# Side-chain edits in a minibinder against an archaeal DUF2080 protein

The target was a DUF2080 family transposase-associated protein from Archaea.

Target sequence: MSKKPSKALRGKRRWIGCEYEDFETRKELEDYLSVIPVKLYDMDNGRCVISVSLGNYEYVKQKLALGQVVSITSSGKIKLVRERLGLAKRVRKR

Starting binder sequence: HHLTPRERRYQELQRSIRFRGRHLDNLIEFGRKADTARQRREVRVVARRILRKVQRLIRQSRAFGDLQREAQHIERRINALLRALQ

Modelled complex:
């Protein structure tokens, strides 16, 4: 039996839509988030989207509760999170 | 779609004030579950950070009485939290 992570575990992401005020650059926000197991995706005008593995989701929620990045919505679908944050307005590449 | 400078300022302040309200709500929720001295210290640190931001917003909202009152309400909630955590 193969000892590789199942596709469900490796590909399963939980997307968290957040607000912030205390970061001016992507580097500042990435540095702040670097102590928890997330990846930063969108960052625009005080709103951001982060991804977390499903297995880390509850841990990350607890760490965000004490932080400067405030979670406001989450979903298994990034498109839905982007819509809820108002980031899904007419998308043009680049 | 034109926002005057005054309308833009109102929207910016409103967004910041409501962000700090949500920030405080999340902090209070965590604080209700906090049962160690370390967790309570962490809540106090974050509460003081929010307080400094809210006090700045109170000053910045002088021209918008409704926003200033909203920010002052948040300040009172933070001060109550800090007293409860002494």
């Amino acid at each position: 039996m193969s000892k590789k992570p199942s596709k469900a575990l490796r590909g399963k992401r939980r997307w968290i839509g957040c607000e912030y005020e205390d970061f001016e650059t992507r580097k500042e926000l990435e540095d702040y988030l670097s102590v928890i197991p997330v990846k930063l995706y969108d960052m625009d005008n005080g709103r951001c989207v982060i991804s977390v593995s499903l297995g880390n989701y509850e841990y990350v929620k607890q760490k965000l509760a004490l932080g400067q990045v405030v979670s406001i919505t989450s979903s298994g679908k990034i498109k839905l999170v982007r819509e809820r944050l108002g980031l899904a307005k007419r998308v043009r590449k680049r | 779609h034109h926002l005057t400078p005054r309308e833009r300022r109102y929207q910016e302040l409103q967004r910041s004030i409501r962000f700090r309200g949500r920030h405080l709500d999340n902090l209070i929720e965590f604080g209700r579950k906090a049962d160690t001295a370390r967790q309570r210290r962490e809540v106090r640190v974050v509460a003081r950070r929010i307080l400094r931001k809210v006090q700045r917003l109170i000053r910045q909202s002088r021209a918008f009485g409704d926003l200033q009152r909203e920010a002052q309400h948040i300040e009172r909630r933070i001060n109550a939290l800090l007293r409860a955590l002494q």

All structures and binding effects described here were predicted, and none was measured.

## 1. Val46Phe

The Val46Phe edit, in helix 2 of the starting binder, was predicted to destabilize the complex. Valine had rested against target Leu66, and phenylalanine met the same residue without finding another partner. The ring probably added bulk where a small hydrophobic side chain already fitted. The starting design remained the current lead.

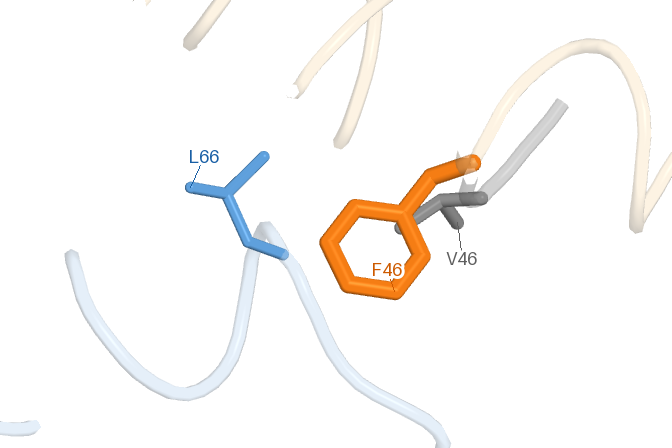
Val46Phe beside target Leu66, with the old side chain in gray, the new one in orange and the target in blue. In every panel, a dashed line is a polar contact in that particular model; the discussion ignores those that don't recur across predictions.

## 2. Phe19Lys

Phe19Lys, in binder helix 1, was strongly disfavored by the calculation. The phenylalanine had lain across target Glu19, Tyr20, Glu21 and Val70, whereas the lysine design could not be placed reliably on the target. Although nearby glutamates might seem to invite a positive charge, this patch appeared to need a nonpolar partner for its carbon-rich surfaces.

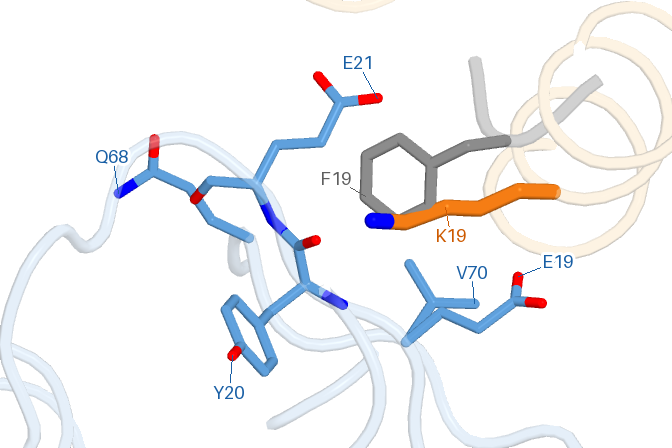
Phe19Lys with target Glu19, Tyr20, Glu21, Gln68 and Val70.

## 3. His23Phe

With His23Phe in helix 1, the modelled interface deteriorated. Histidine had touched target Val70 and formed a hydrogen bond to the backbone of target Gly67. Phenylalanine spread over target Leu66, Gly67, Gln68 and Val70, but its ring could not supply that bond. The wider contact apparently did not make up for leaving a backbone group without its polar partner.

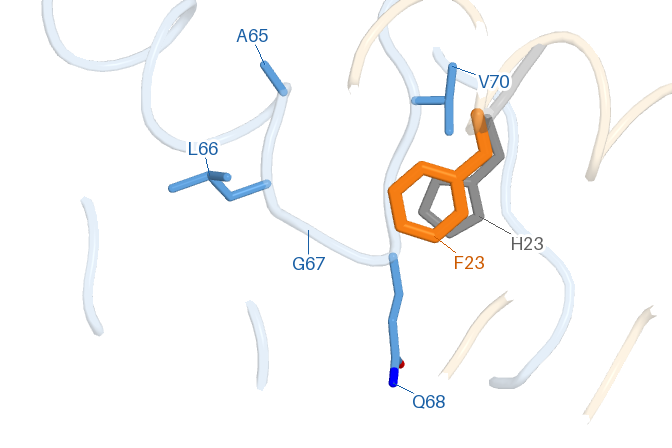
His23Phe with target Ala65, Leu66, Gly67, Gln68 and Val70.

## 4. Arg20His

The helix 1 edit Arg20His was predicted to stabilize the complex. Arginine had formed salt bridges with Glu21 and Asp22 in a target loop, and histidine replaced these with a hydrogen bond to Glu21. The contacts alone did not explain the gain, though exposed salt bridges often repay little of the cost of immobilizing a long side chain. This design became the current lead.

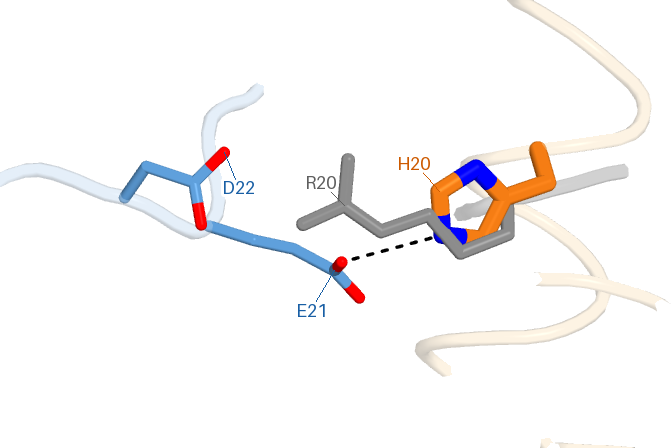
Arg20His beside target Glu21 and Asp22.

## 5. Arg22Tyr

Adding Arg22Tyr, also in helix 1, was predicted to be advantageous. Arginine had made a salt bridge to target Glu19 while leaning on target Ile72, and tyrosine kept only the Ile72 contact. A rigid aromatic face may have covered this hydrophobic strand residue well enough to outweigh the lost charge pair. The current lead now carried Arg20His/Arg22Tyr.

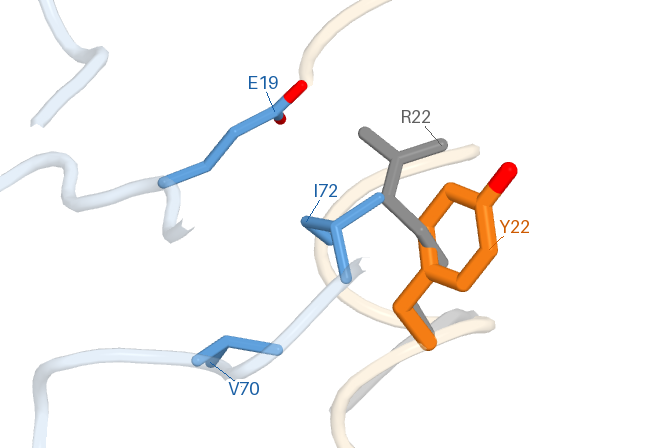
Arg22Tyr with target Glu19, Val70 and Ile72.

## 6. Gln39Leu

The calculation disfavored Gln39Leu in helix 2. Neither glutamine nor leucine made lasting contact with the target, but elsewhere binder His23 lost the hydrogen bond it made to the backbone of target Ala65 in the current lead. This suggested an indirect effect, perhaps a shift in how the helices sat, and the edit was dropped.

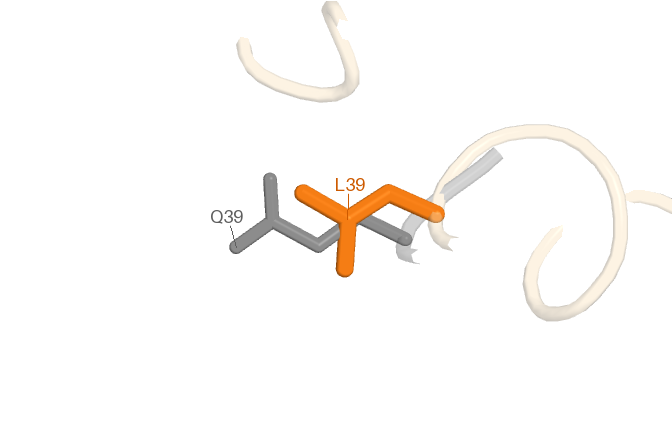
Gln39Leu, with no target residue near enough to be drawn.

## 7. Phe19Ala

Phe19Ala in helix 1 was predicted to be damaging. Of the target patch formed by Glu19, Tyr20, Glu21 and Val70, alanine reached only Glu19, and binder Ser16 lost its hydrogen bond to target Glu21.

Other contacts appeared: binder Arg15 formed a salt bridge with target Glu19 and lay against target Arg47, while binder Lys53 gained a salt bridge to target Glu21. These apparently could not substitute for the surface covered by the ring, and the binder kept Phe19.

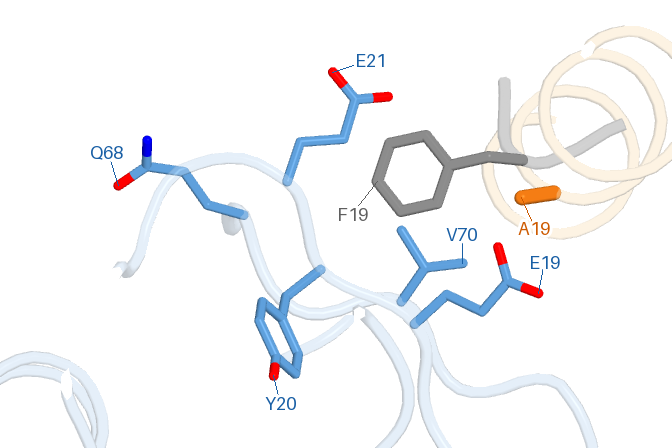
Phe19Ala with target Glu19, Tyr20, Glu21, Gln68 and Val70.

## 8. Leu27Gln

Leu27Gln, further along helix 1, was predicted to destabilize the complex severely. Leucine had only grazed target Ala65 and Leu66, yet with glutamine the calculation found no dependable binding arrangement. So light a contact did not account for the loss. Leucine may instead have supported the binder's own packing in a way that a polar amide could not.

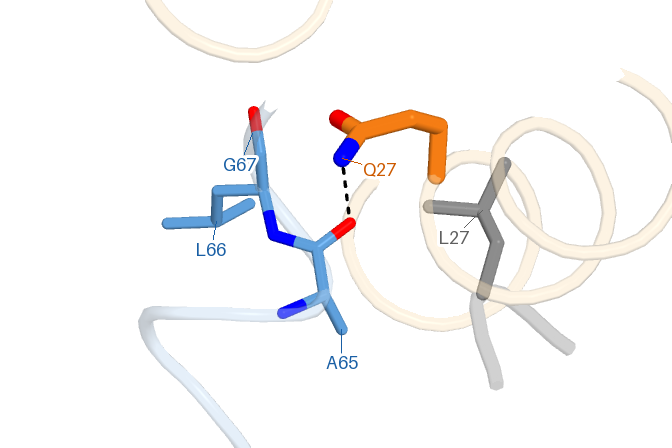
Leu27Gln near target Ala65, Leu66 and Gly67.

## 9. Asn26Ser

The helix 1 edit Asn26Ser made the modelled interface deteriorate sharply. In the current lead, asparagine sat against target Ala65 and hydrogen-bonded to the backbone of target Ser71, linking a helix and a strand. Serine retained the Ala65 contact but lost the bond, probably because its hydroxyl could not reach as far as the amide.

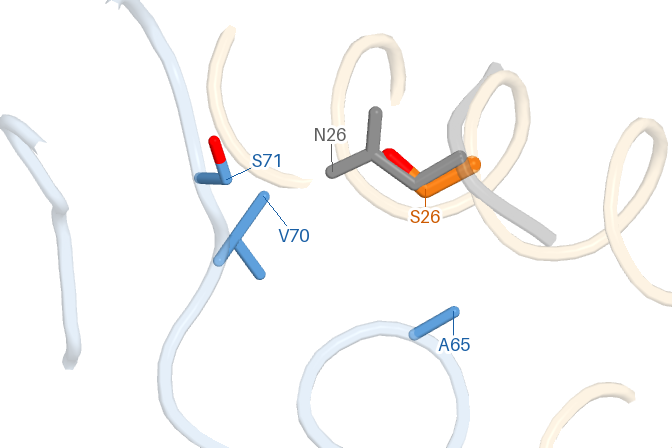
Asn26Ser with target Ala65, Val70 and Ser71.

## 10. Glu42Phe

In helix 2, Glu42Phe was predicted to be highly damaging. Glutamate had pressed against target Leu66, presumably through the nonpolar stem of its side chain, and the phenylalanine design had no well-defined placement on the target. A hydrophobic neighbor was not enough to make an aromatic residue suitable here, possibly because the ring lacked room.

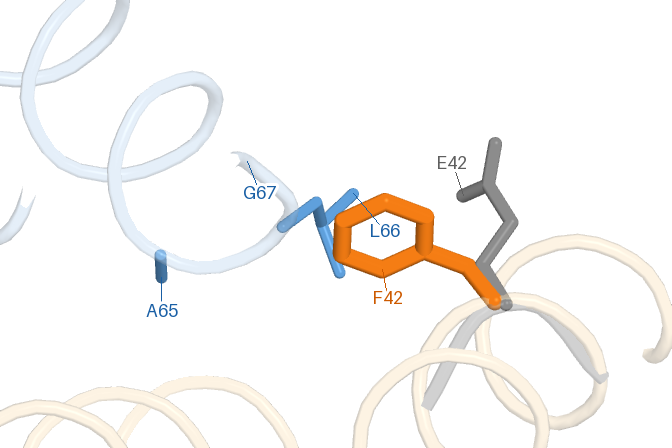
Glu42Phe laid onto the earlier design's pose, with target Ala65, Leu66 and Gly67.

## 11. Arg15Val

Arg15Val in helix 1 was heavily disfavored by the calculation. Arginine had hydrogen-bonded to the backbone of target Asn45, despite lying near the positive charge of target Arg47. Valine removed that possible repulsion, but no trustworthy model of the complex resulted. The lost reach to the loop probably mattered more, and valine's low helix propensity may have added to the cost.

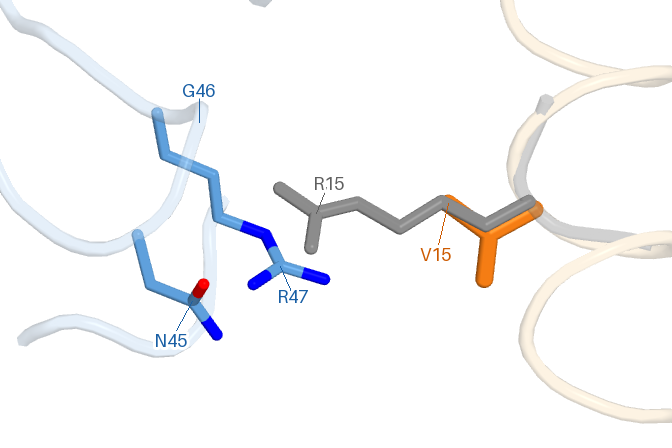
Arg15Val superimposed on the earlier design's pose, with target Asn45, Gly46 and Arg47.

## 12. Asn26Asp

Asn26Asp in helix 1 was predicted to destabilize the complex greatly. Like serine, aspartate stayed against target Ala65 and lost the bond to the backbone of target Ser71. Aspartate nearly matches asparagine in size, but it is charged and its carboxylate cannot donate a hydrogen bond. Together, the two designs suggested that this position needed a neutral donor of suitable length.

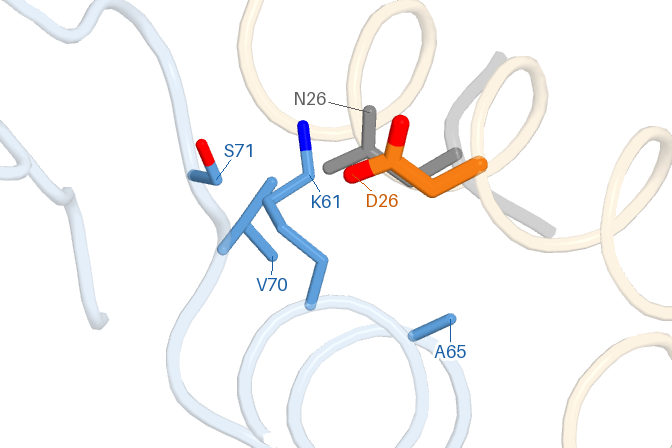
Asn26Asp with target Lys61, Ala65, Val70 and Ser71.

## 13. Tyr22Leu

With Tyr22Leu in helix 1, the modelled interface deteriorated drastically. Both side chains lay against target Ile72, so no change of partner explained the result. Since tyrosine had also outperformed arginine, a reasonable inference was that the site suited its broad, flat ring, and that hydrophobicity alone was insufficient.

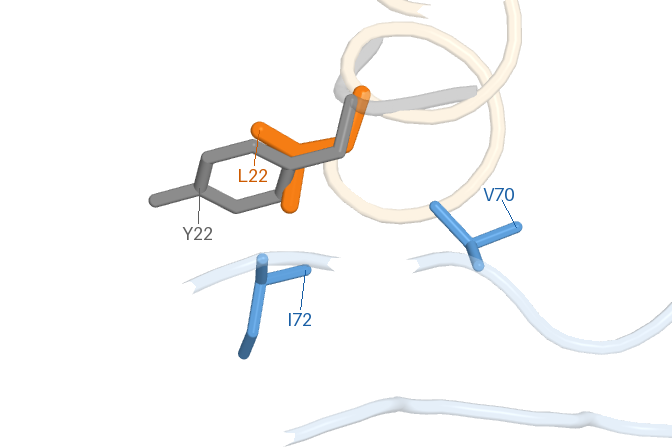
Tyr22Leu beside target Val70 and Ile72.

## 14. Arg15Gln

The Arg15Gln edit in helix 1 was predicted to be damaging, though less so than valine at that position. The hydrogen bond to the backbone of target Asn45 disappeared, and glutamine found no persistent partner. Being polar and comfortable in a helix may have softened the loss, but glutamine seemed too short to do the work of arginine.

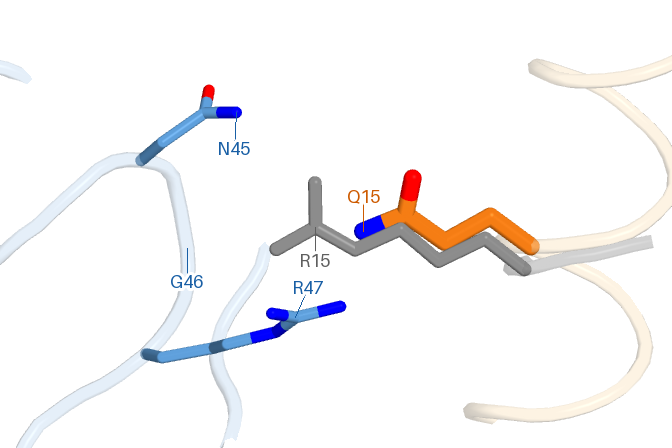
Arg15Gln with target Asn45, Gly46 and Arg47.

## 15. Phe19Gln

The calculation strongly disfavored Phe19Gln in helix 1. Without the ring over target Glu19, Tyr20, Glu21 and Val70, the binder again had no reliable position on the target. Glutamine and lysine had each caused a large predicted loss and alanine a smaller one, suggesting that a long polar side chain here cost more than simply removing the ring.

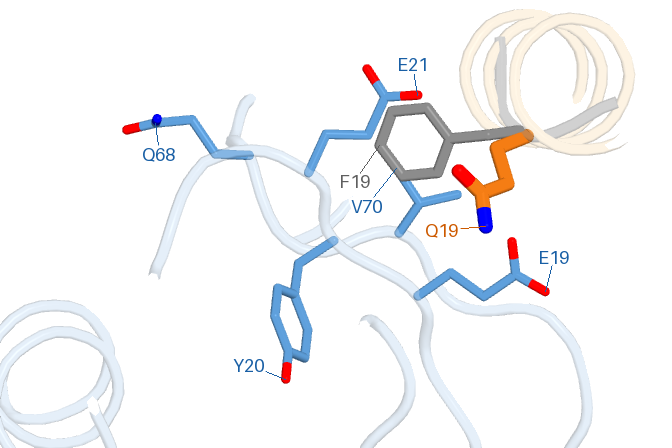
Phe19Gln overlaid on the earlier design's pose, with target Glu19, Tyr20, Glu21, Gln68 and Val70.

## 16. Leu27Phe

Leu27Phe in helix 1 was predicted to be very damaging. Where leucine had merely brushed target Ala65 and Leu66, phenylalanine settled against Leu66. At the same time, binder Asn26 lost contact with target Ala65, and binder Glu42 with target Leu66. The ring probably crowded its neighbors. Taken with the glutamine design, this pointed to a need for both moderate size and nonpolar character.

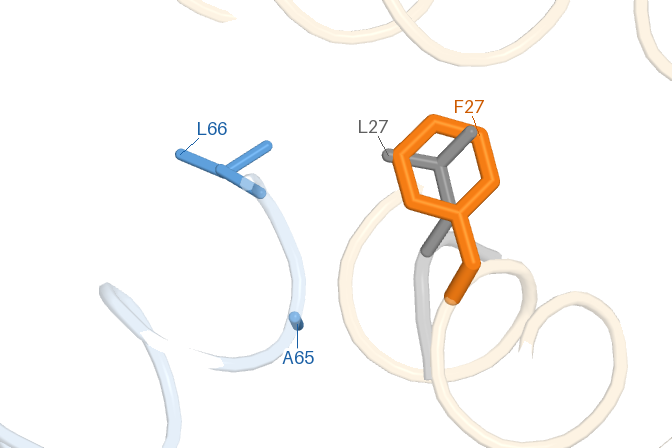
Leu27Phe beside target Ala65 and Leu66.

## 17. Phe30Val

With Phe30Val in helix 1, the modelled interface improved. Phenylalanine had contacted Gln62 and Leu66 on the target helix, and valine kept the same partners, so the contacts left the reason open. A smaller hydrophobic side chain may have let the surfaces fit together more comfortably. The edit joined Arg20His/Arg22Tyr in the current lead.

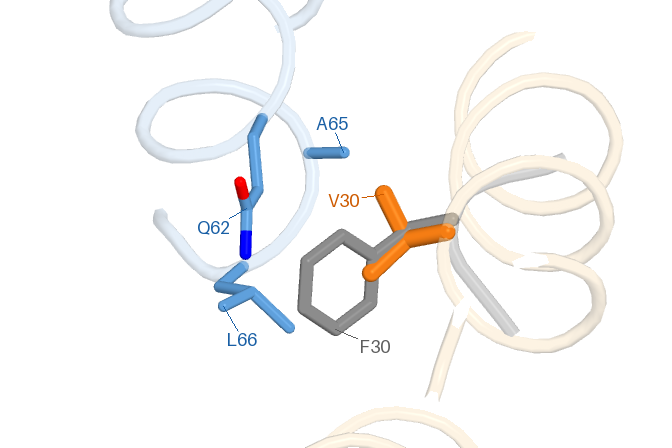
Phe30Val with target Gln62, Ala65 and Leu66.

## 18. Lys33His

Lys33His in helix 1 was predicted to be tolerated, with essentially no change from the current lead. Lysine had made only glancing contact with target Glu58, and histidine had no steady partner, consistent with a position at the edge of the interface. The edit was not carried forward.

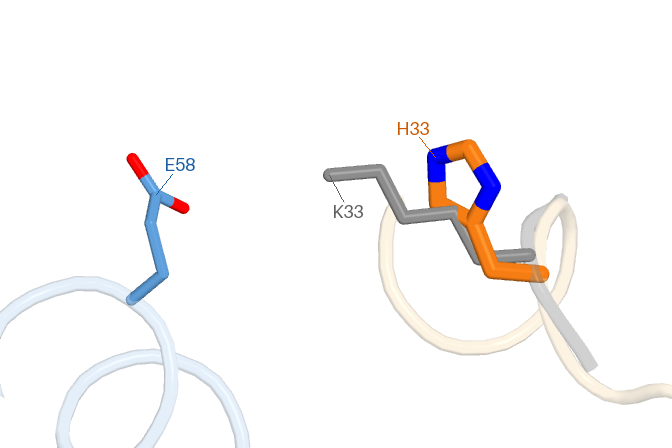
Lys33His near target Glu58.

## The best design

The best design overall was design 17, carrying Arg20His/Arg22Tyr/Phe30Val. The calculation favored it by a wide margin over the starting binder, and its interface was modelled with confidence.

Final binder sequence: HHLTPRERRYQELQRSIRFHGYHLDNLIEVGRKADTARQRREVRVVARRILRKVQRLIRQSRAFGDLQREAQHIERRINALLRALQ

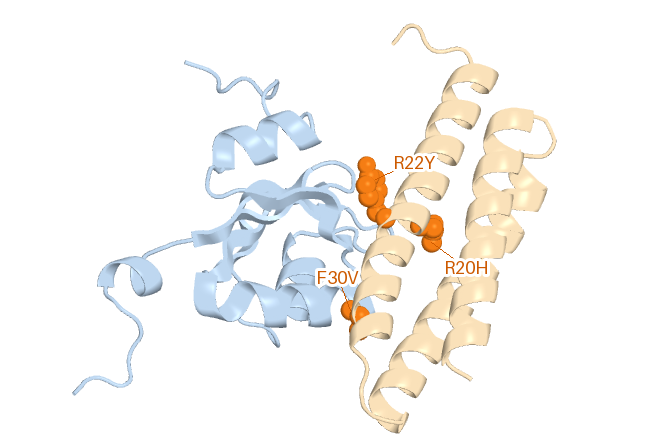
The whole final complex, with the target in pale blue, the binder in pale orange and the side chains that differ from the start as orange spheres.

## What this target wanted from a binder

The predictions favored an interface carried mainly by binder helix 1, with aromatic rings against the target's strands and an adjoining loop. Binder Phe19 covered target Glu19, Tyr20, Glu21 and Val70, while binder Tyr22 covered target Ile72. Around target Leu66, smaller side chains were preferred: valine did better than phenylalanine at binder positions 30 and 46, as did leucine at 27 and glutamate at 42.

The predictions also favored polar side chains able to reach the target backbone. Binder Arg15 bonded to target Asn45, binder His23 to target Ala65 and Gly67, and binder Asn26 to target Ser71. Binder Ser16 and Lys53 engaged target Glu21 and Asp22, respectively, although no edit tested them. At binder position 20, histidine was preferred to arginine, even though it was not among the final interface contacts.

The changes to avoid, according to the predictions, were removing the rings at binder positions 19 and 22, giving up the backbone hydrogen bonds, placing a polar amide at 27 and adding aromatic bulk near target Leu66. Leucine at binder position 39 was also disfavored, despite making no steady target contact. Overall, the calculation appeared to reward fitted shape and well-placed hydrogen bonds more than additional salt bridges.